# Changing a minibinder against a thioesterase domain-containing protein

The target is a thioesterase domain-containing protein from Rhodobacterales.

Target sequence: MPSAPQPDRLPVAPVSAEEVERNGSGAQALIGYHLDLTGADGAGRVILDIEDRHLNRHGSLHGGIVAMMLDAAGGFAVSRASEGEGLPNVATVSLNTNYVAPARGGHRVTAVGHVTGGGRKVVFASAQLLDQDGTLLATASGVFRCIRA

Starting binder: HNDDEPPTEAEKERFFSIAAEFIREQGARHGVSEQRVAHLLDIARILADNGLSDDEDLRAFLRGLERQMQ

The predicted pose of the binder on its target:
Amino acid sequence: MPSAPQPDRLPVAPVSAEEVERNGSGAQALIGYHLDLTGADGAGRVILDIEDRHLNRHGSLHGGIVAMMLDAAGGFAVSRASEGEGLPNVATVSLNTNYVAPARGGHRVTAVGHVTGGGRKVVFASAQLLDQDGTLLATASGVFRCIRA
Amino acid sequence: HNDDEPPTEAEKERFFSIAAEFIREQGARHGVSEQRVAHLLDIARILADNGLSDDEDLRAFLRGLERQMQ
């Protein structure tokens, strides 16, 4: 039989609440998503409780907001993985998204981003948007560049 | 090895040329569409123009591209 999966990564230290607050943005404030950068897996997690103001004309979470959440999740995973103090700025070079299923008002959705490859200055990451039952709603793959302080 | 200066135009073009050759060769090998190849070439140009010029950056980028084309 095949061997058991091996651990992929060393644990990653959680980002403090003060650091998260320092790295807020106008888009975050406008849309109302929240960050969870505490996972030992190093993921960037972006969480939204879907309200009417987030919906498109058909009653589903707007595809632009889906993309924003996936982009932020991937970018924060990259920022968490970067050397040095704090959360260095990361620029999105490319984000390719696939929309799998709609998300509806009143649901909580989470975008989960992971580094998948690259090096110090160019980093590849993926992200998935999941509902509270673990249903896959959307995916993204992206290329990011780290910006030196 | 000198990390403190911005790359020259020659260094940017070297990065792009190597990445482009890799993208075209691996794209042909894996049957990647013309549209996807063009997309990856755009990424390589953006990275080259934004100062990703040294061999470590190049190798990291090529490894990531290889995974994406599989």

All structures and binding effects here are computed rather than measured, so they may be mistaken.

## Mutant 1

Q: The starting binder is our template. What does D55E, in helix 3, do?

A: It comes out behind in the prediction. D55 has no lasting contact with the target, and glutamate keeps its charge, so the contacts do not explain the loss.

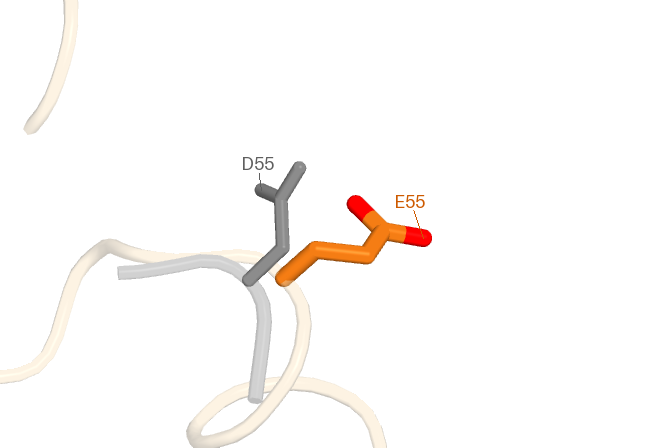
D55E, with the old side chain gray and the new one orange; target residues, blue in other close-ups, are too distant to appear. Each close-up shows one of several predicted models, with close polar atoms joined by dashes; the text goes by what most predictions agree on, which may be fewer bonds.

## Mutant 2

Q: What about D57Y, further along helix 3?

A: This is predicted to diminish binding sharply. D57 rests against target K121 and forms a salt bridge with it. Tyrosine is neutral and bulky, so it probably forfeits the charge pairing and fits poorly beside that loop.

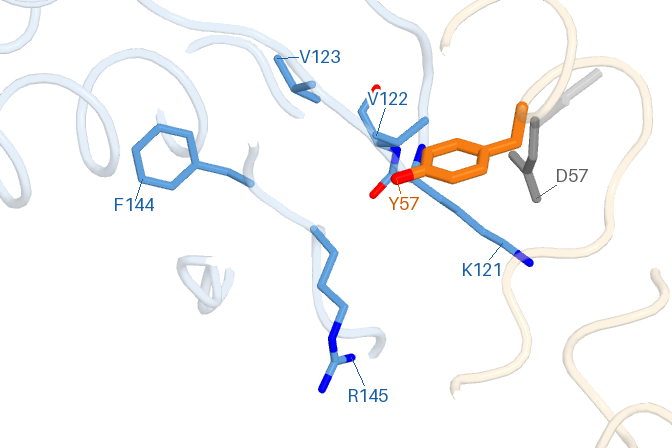
D57Y with target K121, V122 and R145.

## Mutant 3

Q: How does L52A+D57N+R67E fare?

A: It underperforms badly in silico. In the template, loop residue L52 touches target K121 and V122, D57 pairs with K121, and R67 in helix 3 hydrogen-bonds to the backbone of target T116. All these contacts could suffer, and no single change can be blamed.

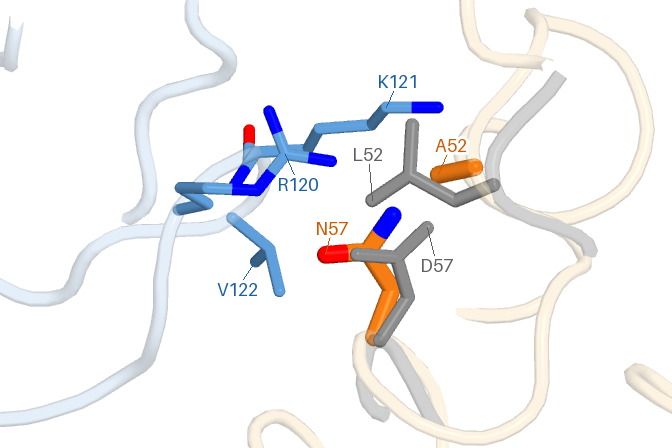
L52A and D57N with target R120, K121 and V122.

## Mutant 4

Q: What follows from L47Q, in helix 2?

A: Predicted binding is essentially unchanged, so L47 stays. Glutamine keeps leucine's contact with target V122, reaches V93 and hydrogen-bonds to R145. Binder N50 and Q68 also gain hydrogen bonds, but I46 and N50 lose their packing against target V93 and R145, respectively. Gains and losses may cancel.

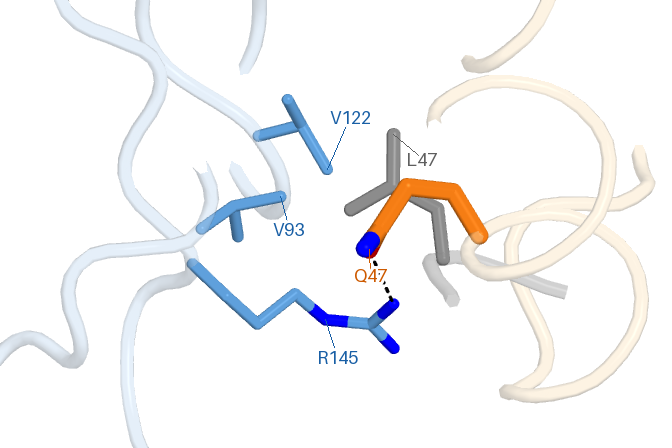
L47Q with target V93, V122 and R145.

## Mutant 5

Q: H39F exchanges one ring for another in helix 2. What happens?

A: The predicted effect is strongly negative. H39 hydrogen-bonds to target S94, which phenylalanine cannot do. The lost bond need not be the cause, since a larger, wholly nonpolar ring may simply suit this spot poorly.

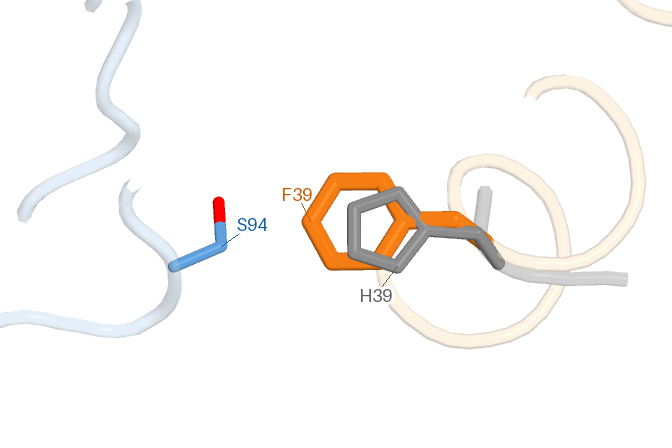
H39F beside target S94.

## Mutant 6

Q: Where does I43T+L47I+D57K land?

A: Far behind in the prediction. In the template's helix 2, I43 lies against target S94 and V143, and L47 against V122. Threonine adds polarity, isoleucine alters the shape, and lysine puts a positive charge near target K121. Any of these could contribute.

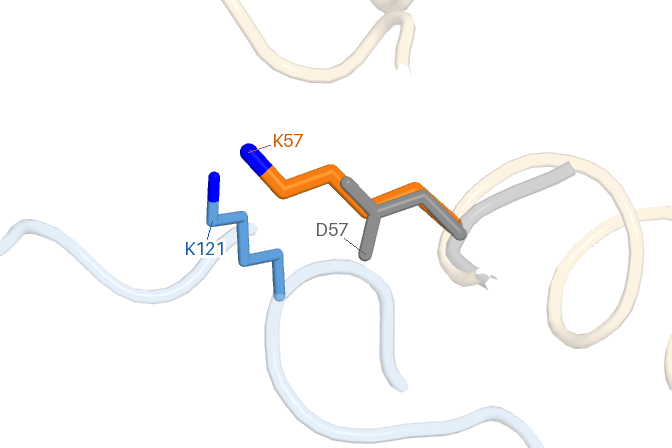
D57K beside target K121.

## Mutant 7

Q: And I43V+D57P+Q68G?

A: This is expected to reduce affinity greatly. Valine offers less bulk to target S94 and V143, proline cannot pair with K121, and glycine removes the side chain that meets F124. Proline and glycine may also unsettle helix 3, though the effects cannot be separated.

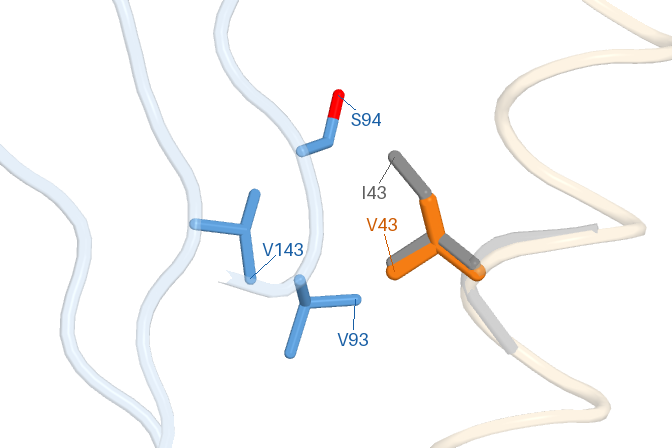
I43V with target V93, S94 and V143.

## Mutant 8

Q: What does A60M do in helix 3?

A: It underperforms in silico. A60 sits against target G118, where the absence of a side chain lets the helix approach closely. Methionine probably needs more room than that spacing allows.

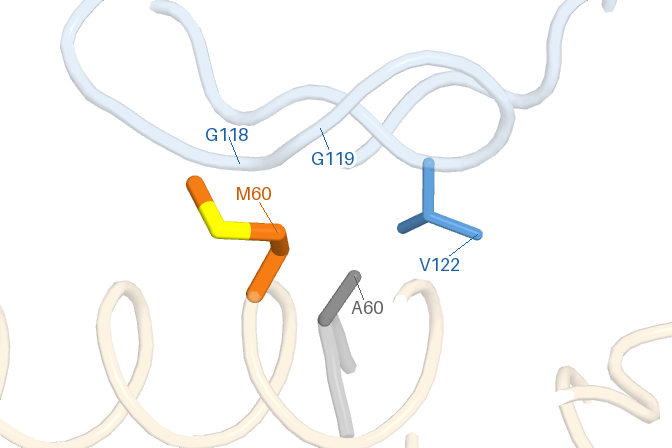
A60M with target G118, G119 and V122.

## Mutant 9

Q: How about L65K, in the same helix?

A: It is predicted to diminish binding substantially. L65 leans on target F124, while the mutant cannot be placed reliably on the target. A charge is plausibly unwelcome in these nonpolar surroundings, and might also disturb the binder's own packing.

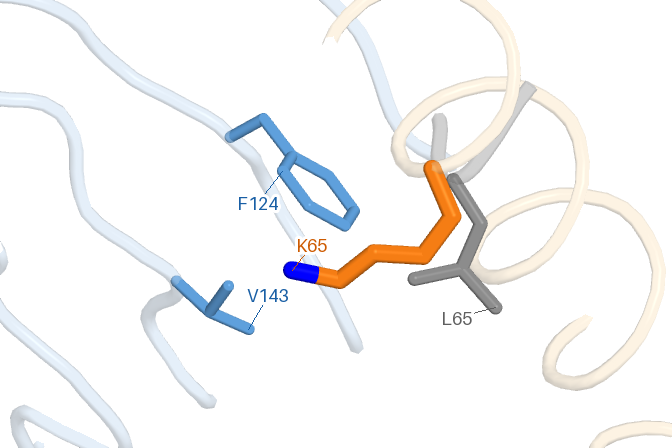
L65K with target F124 and V143.

## Mutant 10

Q: What is the effect of N50D, at the end of helix 2?

A: The predicted effect is positive, and N50D enters the template. N50 rests against target R145, whereas D50 hydrogen-bonds to it through the binder's backbone. Asparagine has the same backbone atoms, so the new negative charge may help by settling the helix end beside the arginine.

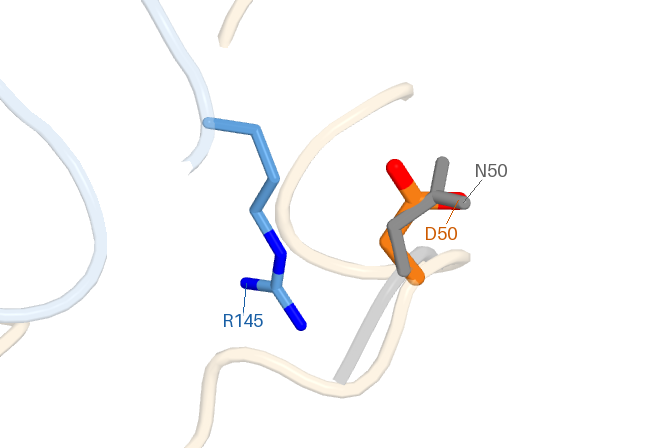
N50D beside target R145.

## Mutant 11

Q: How does D3P+H39Q+G64W compare with this template?

A: It comes out ahead in the prediction, and all three changes carry forward. G64 in helix 3 only grazes target F124, but tryptophan covers both F124 and V143. P3, in the N-terminal loop, gains a backbone hydrogen bond to target R120, while Q39 gives up the bond to S94.

Elsewhere, binder L47 reaches target V143, and E56 meets G119 and R120. Binder F61 loses target V122, L65 loses F124, and D50 loses its backbone bond. Burying more nonpolar surface is a plausible source of the gain, but this mutant cannot apportion the credit.

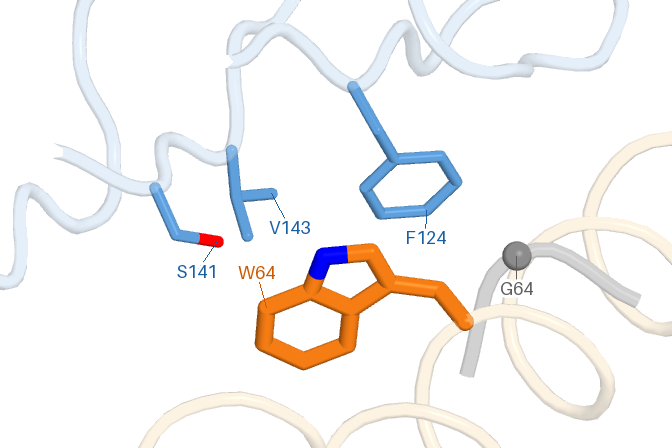
G64W with target F124, S141 and V143.

## Mutant 12

Q: Back in helix 2, what does L47Y do?

A: It falls far behind in the prediction. L47 now nestles among target V93, V122 and V143. Flexible glutamine is tolerated here in the starting binder, so tyrosine's rigid bulk is a likelier problem than its polarity.

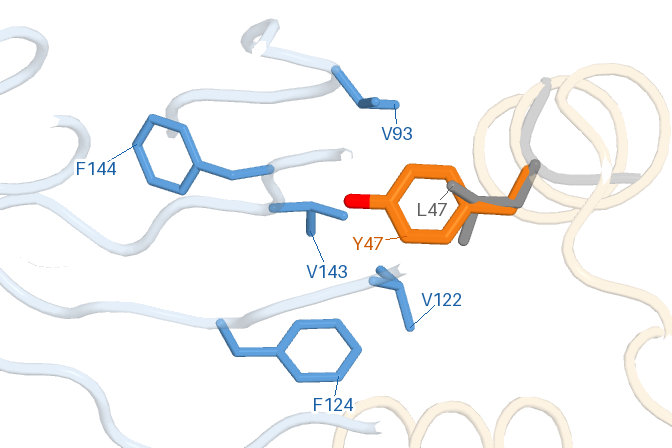
L47Y with target V93, V122, F124 and V143.

## Mutant 13

Q: What happens with W64S, in helix 3?

A: It is expected to reduce affinity steeply. Serine is too small to span target F124 and V143 as tryptophan does. Because this change comes alone, it supports the inference that the template relies on W64.

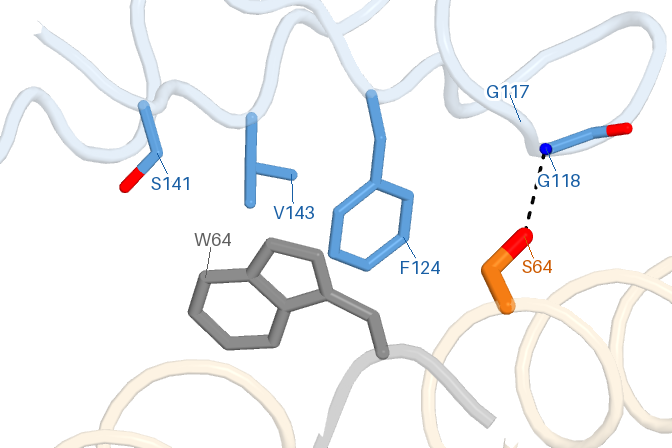
W64S with target G118, F124, S141 and V143.

## Mutant 14

Q: How does P3W+A60W+R67Y perform?

A: It underperforms heavily in silico. In the template, P3 bonds to target R120, A60 fits against G118, and R67 only brushes T116. Crowding at position 60 would agree with A60M, although the other changes may share the responsibility.

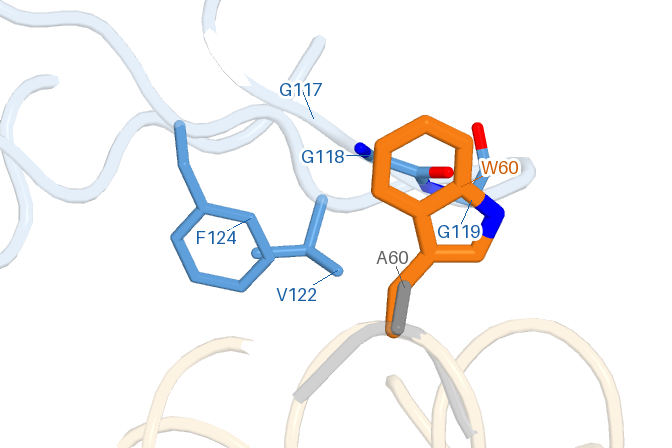
A60W with target G117, G118, G119, V122 and F124.

## Mutant 15

Q: What about D50T, in helix 2?

A: The prediction is about level, and D50 stays. In the current template, aspartate lies against target R145 and forms a salt bridge. Threonine keeps the packing and makes a hydrogen bond instead, suggesting that a negative charge is not essential here.

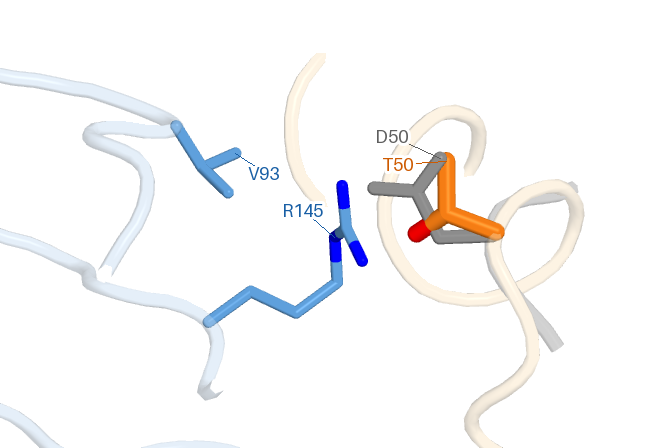
D50T with target V93 and R145.

## Mutant 16

Q: What does L52V do in the loop between helices 2 and 3?

A: It is predicted to boost binding greatly, and joins the template. Leucine touches target K121, V122 and R145, while valine keeps only V122. Neighbouring binder G51 gains a backbone hydrogen bond to target K121, and binder E56 loses contact with target R120. The shorter side chain may let the loop settle closer, though the contacts hardly explain so large a gain.

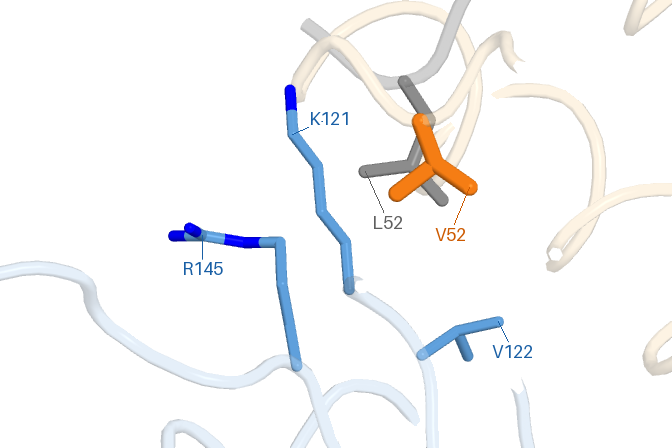
L52V with target K121, V122 and R145.

## What this target wants from a binder

The best design overall carries D3P+H39Q+N50D+L52V+G64W and comes out far ahead of the start in the prediction.

Final binder: HNPDEPPTEAEKERFFSIAAEFIREQGARHGVSEQRVAQLLDIARILADDGVSDDEDLRAFLRWLERQMQ

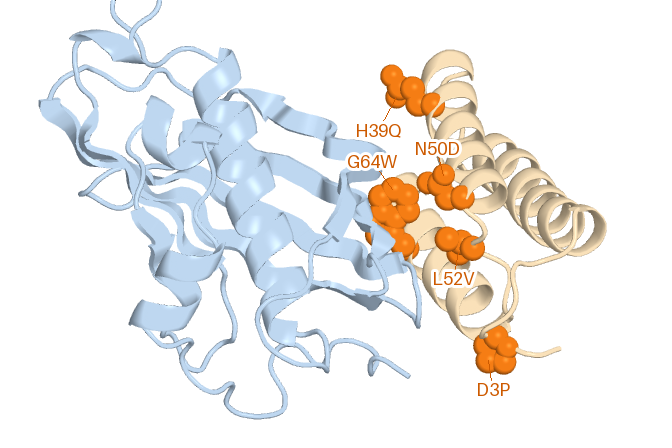
The final complex, with the target pale blue, the binder pale orange and side chains that differ from the start as orange spheres.

The predictions favor nonpolar cover for the target's strands at V93, V122, F124 and V143. The binder supplies it with aliphatic I43, I46 and L47, aromatic F61 and W64, and a compact valine at 52. Position 60, facing target G118, appears best kept small.

Around that patch, they favor acidic or hydrogen-bonding partners for the target's basic residues. Binder D57 bonds to the backbone of target R120, K121 and V122, binder D54 pairs with R120, and aspartate or threonine at 50 meets R145. The backbones of binder P3 and G51 add further hydrogen bonds.

The predictions argue against tyrosine at binder positions 47 or 57, phenylalanine at 39, bulk at 60, serine at 64, lysine at 65 and, for unclear reasons, glutamate at 55.